The target is a peptidase from the Parcubacteria group, or possibly one domain of it. The binding site combines a helical face with neighbouring loops, and the design set against it is a 63-residue minibinder. All structures are computed, and each edit's effect on binding is judged by a model rather than measured.

Target sequence: MTKYILHGGLSIEDNVKNDKFYKEILKDMPSTVTILMVYFARDNYCRQDLFNIHKVLLAKNNPDQQINFLFAADDIEEFRKQVKQAQVMFVEGGSSERLIKYFQQLSDIKDLIQSLDVYVGSSAGASIIAQYYCSSIGDQIHESFGLLPIKVIKHYNETKTDKLRKLESMHPELKTYALAECEFIIL

Starting binder: MMTSEQVHNFLMSLFINLAYLKLMGVLTKEEAKEIFESGIREVKKYFPDEELLKKIVKKVKEW

Each trial edits the binder and is compared with the baseline, the best design so far. The baseline changes only when an edit ranks higher.

Trial 1. What does p.Leu23Val do in the binder's first helix, where leucine rests against target Asp14, Ile53, Val56 and Leu57?

Prediction: The design ranks lower. Valine keeps Val56 and Leu57 but loses Asp14 and Ile53, probably because it is too short to span this largely hydrophobic patch.

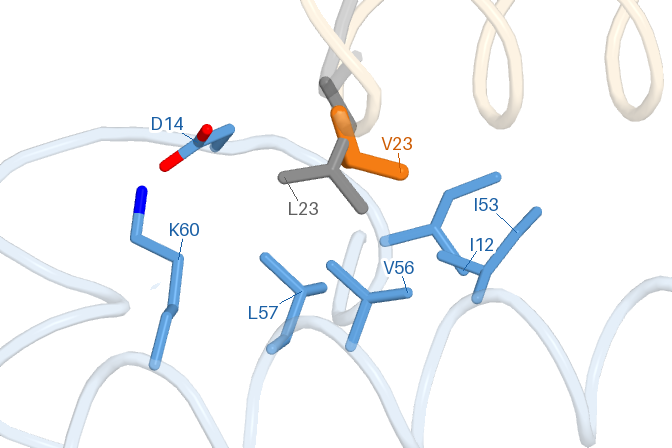
The p.Leu23Val edit near target Ile53, Val56 and Leu57, with the old side chain gray, the new one orange and target residues blue. These views use one predicted model apiece and draw its polar contacts as dashes; a bond that most other predictions lack is treated as absent in the text.

Trial 2. How does p.Leu23Ser fare against the same patch?

Prediction: It ranks far lower, and the model cannot place the binder reliably. Small, polar serine presumably leaves the greasy surface uncovered.

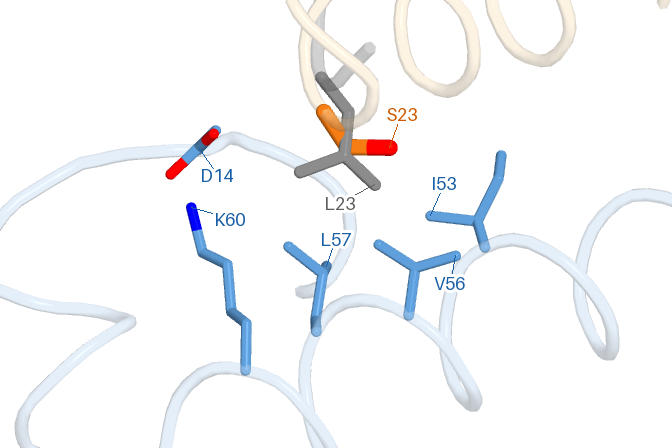
The p.Leu23Ser edit beside target Ile53, Val56 and Leu57.

Trial 3. The binder's terminal tryptophan forms a backbone hydrogen bond with target Arg42. What follows from p.Trp63Tyr?

Prediction: The edit ranks higher and joins the baseline. Tyrosine keeps that bond, nestles against target Leu10, Ile12, Arg42 and Leu50, and hydrogen-bonds to Glu92. A smaller ring with a polar tip seems to fit better, even though binder Met12 loosens from target Tyr45 and binder Ile16 from target Asp49.

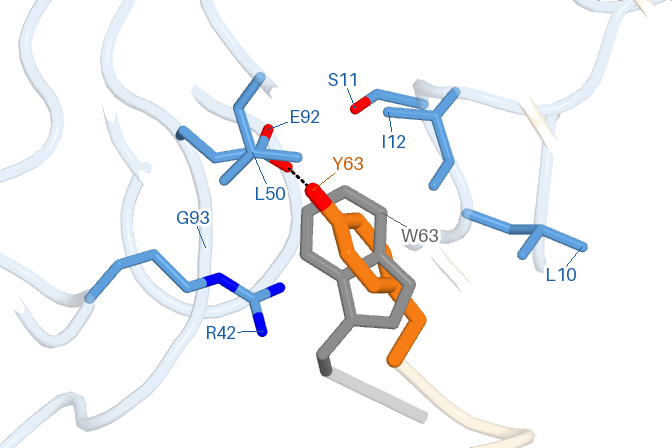
The p.Trp63Tyr edit among target Leu10, Ile12, Arg42, Leu50 and Glu92.

Trial 4. What if p.Tyr63Glu puts an acid in place of that ring and its hydrogen bond to target Glu92?

Prediction: The ranking falls much lower. Glutamate retains the backbone bond to target Arg42 and touches Gly94, but tyrosine's other contacts vanish. Losing the ring probably costs packing, and a negative charge may be unwelcome near Glu92.

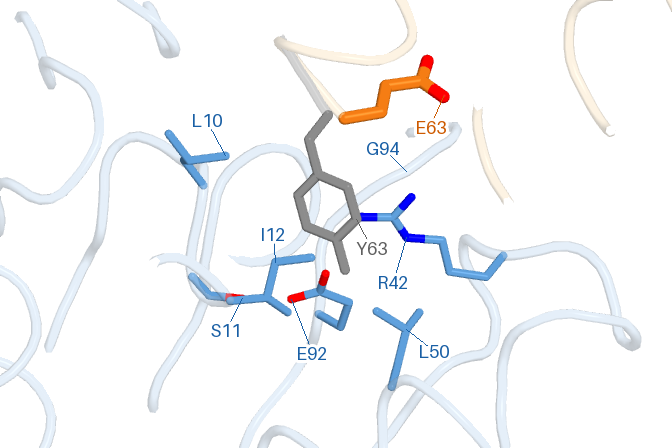
The p.Tyr63Glu edit near target Arg42, Glu92 and Gly94.

Trial 5. In the binder's third helix, lysine only grazes target Leu10 and Glu181. How does p.Lys61Glu compare?

Prediction: The two rank about level. Glutamate finds no lasting partner, and binder Lys59 leaves target Ile137, suggesting that these contacts contribute little.

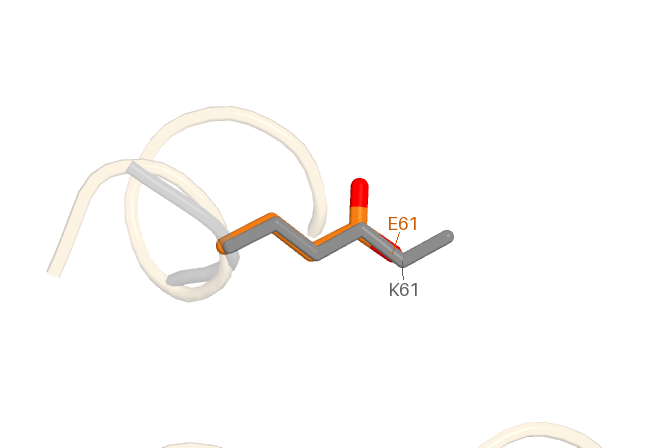
The p.Lys61Glu edit, with no target residue close enough to draw.

Trial 6. What comes of p.Lys22Tyr, at a first-helix lysine that forms a salt bridge with target Glu13?

Prediction: This variant ranks far lower. Tyrosine leans on target Asp14 but cannot supply a positive charge. Binder Lys29 pairs with Glu13 instead, apparently without making up the loss.

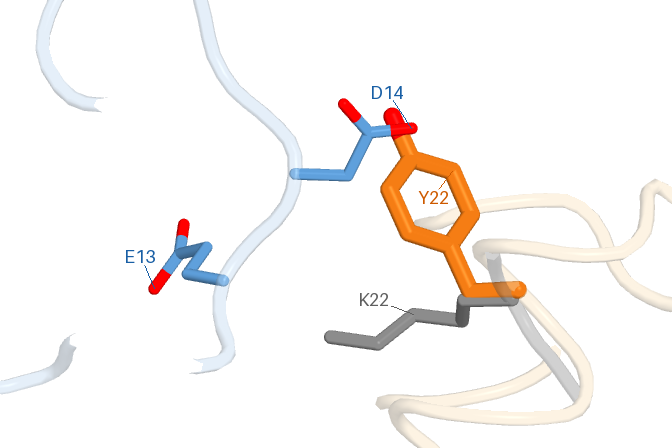
The p.Lys22Tyr edit beside target Glu13 and Asp14.

Trial 7. A first-helix tyrosine lies against target Ile53. What is the effect of p.Tyr20Glu?

Prediction: The design drops far lower. Glutamate still touches Ile53 but sits close to target Asp49. Repulsion between the acids and loss of the broad ring are both plausible causes.

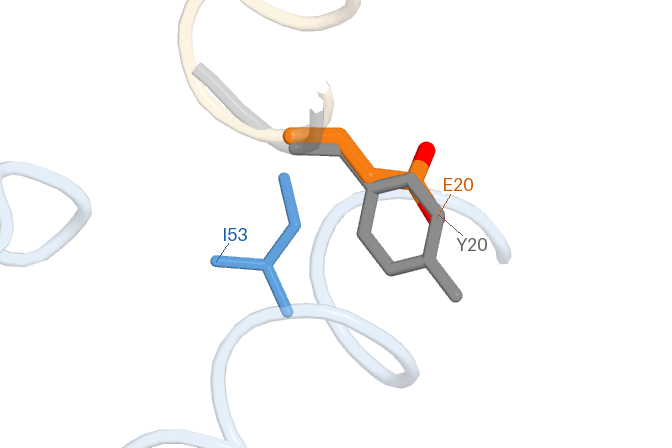
The p.Tyr20Glu edit beside target Ile53.

Trial 8. How does p.Lys22Glu fare, reversing the charge that pairs with target Glu13?

Prediction: It ranks lower. Glutamate makes no steady contact, and binder Lys29 again takes over the pairing. Both replacements lose the original salt bridge, their likely shared cost, though the contacts do not explain why tyrosine fares worse.

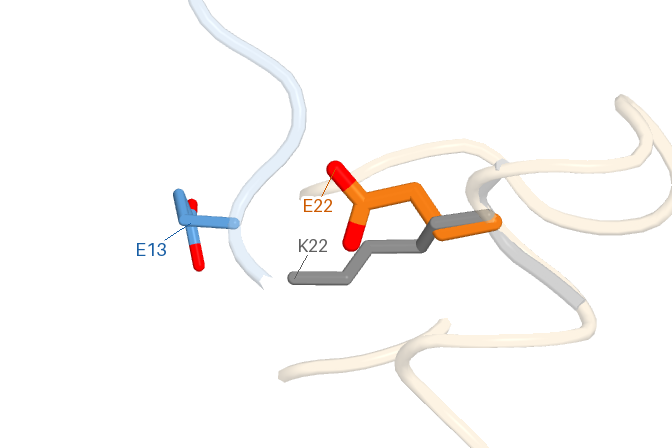
The p.Lys22Glu edit near target Glu13.

Trial 9. What about p.Leu52Lys, at a third-helix leucine with no lasting target contact?

Prediction: The ranking is essentially unchanged. Lysine also stays clear of the target, which probably explains the tolerance.

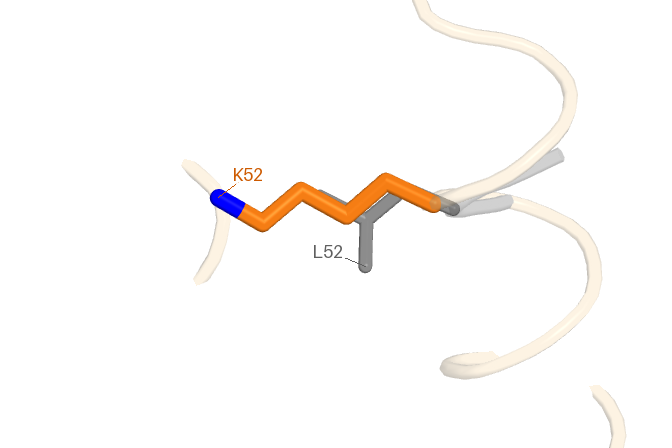
The p.Leu52Lys edit, with no target residue within drawing range.

Trial 10. The terminal tyrosine touches target Leu10, Ile12, Arg42, Leu50 and Glu92. Where does p.Tyr63Gln land?

Prediction: Lower than the baseline. Glutamine makes only a hydrogen bond to Arg42, while binder Ile16 regains target Asp49. The milder drop than with glutamate suggests that losing the ring hurts and adding negative charge hurts further.

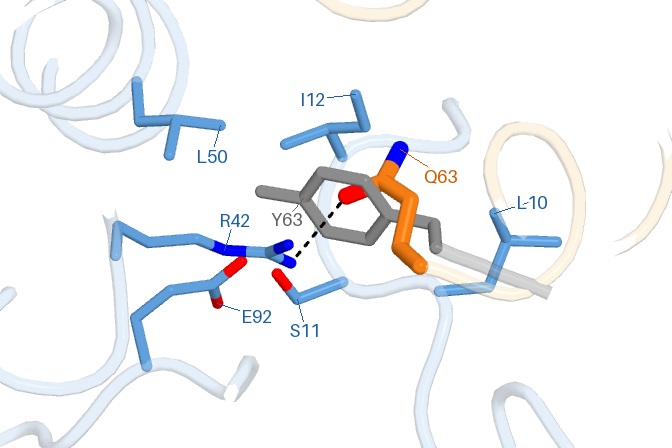
The p.Tyr63Gln edit near target Leu10, Ile12, Arg42 and Glu92.

Trial 11. What happens with p.Leu23Gln, where leucine covers target Ile53, Val56 and Leu57?

Prediction: It ranks much lower, with no dependable binding arrangement. Glutamine has the reach, but its polar amide probably suits these hydrocarbon side chains poorly.

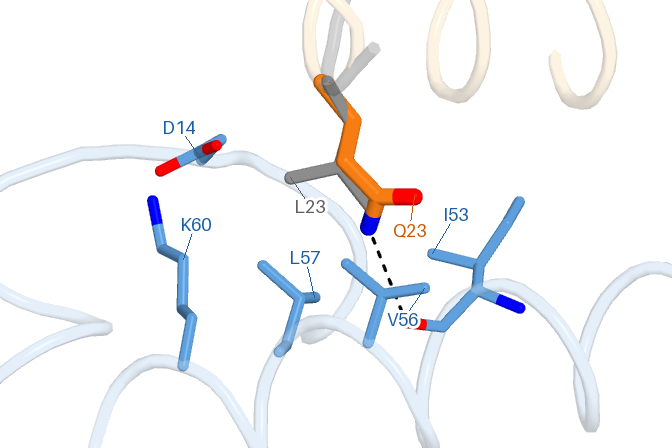
The p.Leu23Gln edit facing target Ile53, Val56 and Leu57.

Trial 12. And p.Leu23Tyr, which offers that patch an aromatic ring?

Prediction: This too ranks far lower, leaving the binder's placement uncertain. The ring may be too bulky. Together, the variants suggest that leucine's size and hydrophobicity both matter.

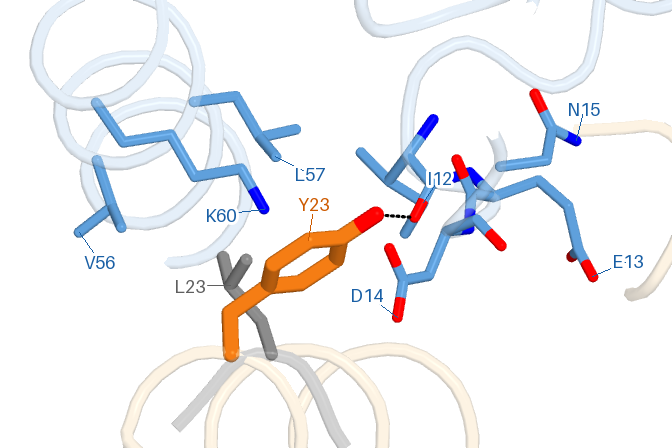
The p.Leu23Tyr edit near target Asp14, Val56 and Leu57.

Trial 13. A first-helix methionine now just brushes target Arg42 and Tyr45. What does p.Met12Glu bring?

Prediction: The design ranks higher and becomes the baseline. Glutamate forms a salt bridge with Arg42 and a hydrogen bond with Tyr45, plausibly a better match for these polar groups.

The surroundings shift too. Binder Ile16 meets target Asp49, binder Lys58 meets target Ile137, and binder Glu5 approaches the like-charged target Asp43. Binder Tyr63 gives up target Leu10, Ile12 and its backbone bond to Arg42.

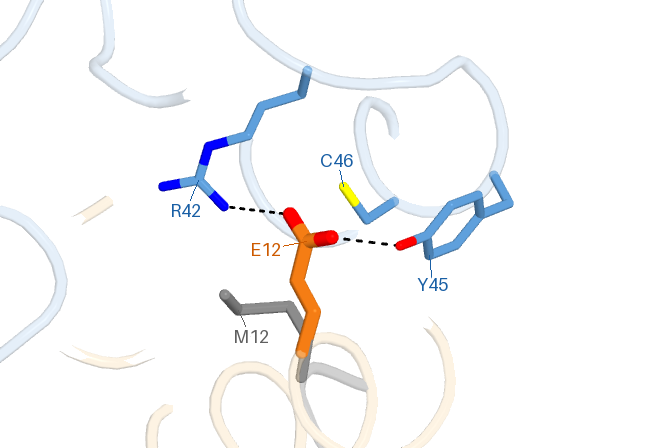
The p.Met12Glu edit beside target Arg42, Tyr45 and Cys46.

Trial 14. The terminal tyrosine now rests on target Arg42, Gly94 and Ser95, with backbone hydrogen bonds to Gly94 and Ser123. How does p.Tyr63Leu compare?

Prediction: Leucine ranks lower. It keeps only Arg42, and binder Met24 loses its contact with target Val56. Hydrophobicity alone seems insufficient to seat this end of the chain.

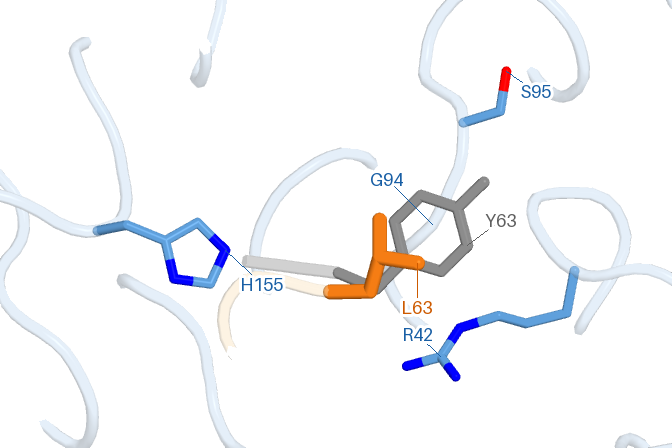
The p.Tyr63Leu edit near target Arg42, Gly94 and Ser95.

Trial 15. A first-helix asparagine touches target Tyr45 and hydrogen-bonds to it. What results from p.Asn9Lys?

Prediction: There is little difference in rank. Lysine keeps the packing without the bond, and binder Glu12 also settles against Tyr45. The asparagine's bond appears dispensable.

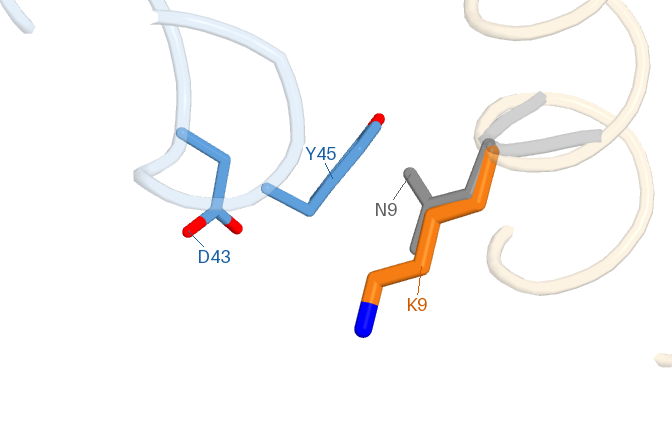
The p.Asn9Lys edit beside target Asp43 and Tyr45.

Trial 16. What does p.Lys58Gln do, at a third-helix lysine that touches target Ile137 and lies near the like-charged Lys163?

Prediction: It roughly ties with the baseline. Glutamine preserves the Ile137 contact and removes the charge, so any repulsion was probably mild.

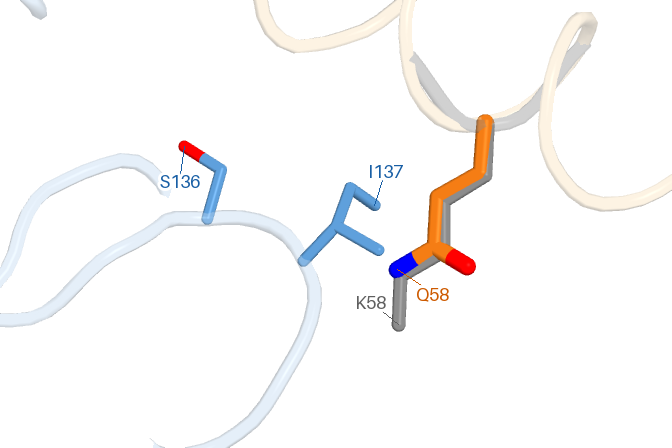
The p.Lys58Gln edit beside target Ser136 and Ile137.

Trial 17. A first-helix serine skims target Tyr45. How does p.Ser13Glu fare?

Prediction: The design holds about the same rank. Glutamate lies against Tyr45 but also nears target Asp49, so added packing and repulsion may cancel.

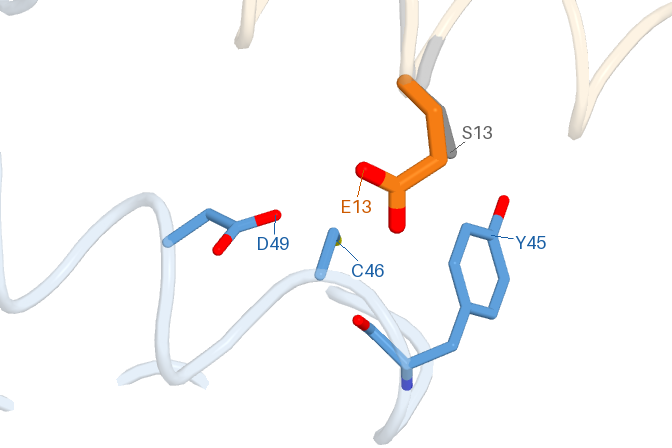
The p.Ser13Glu edit near target Tyr45, Cys46 and Asp49.

The best design overall carries p.Trp63Tyr and p.Met12Glu. It ranks far higher than the starting binder, and its interface is predicted with confidence.

Final binder: MMTSEQVHNFLESLFINLAYLKLMGVLTKEEAKEIFESGIREVKKYFPDEELLKKIVKKVKEY

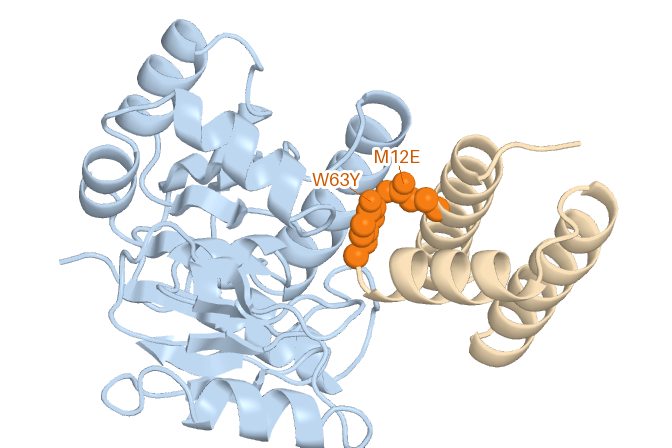
The final complex, with the target pale blue, the binder pale orange and side chains that differ from the start as orange spheres.

For this target, the predictions favor a first helix that combines close hydrophobic packing with complementary charges. Binder position 23 wants leucine against target Ile53, Val56 and Leu57, and position 20 prefers tyrosine to glutamate beside Ile53. Lysine at binder position 22 suits target Glu13, while glutamate at 12 suits target Arg42 and Tyr45. At 63, tyrosine leads the residues tried, although its modelled partners vary.

Binder Phe15, Ile16 and Ala19 add packing, and binder Glu62 pairs with target Lys160, but none of these is tested by an edit. Binder positions 9, 13, 52, 58 and 61 tolerate the substitutions tried. The predictions argue against smaller, polar or bulkier residues at 23, acids at 20 or 63, and giving up either the positive charge at 22 or the ring at 63.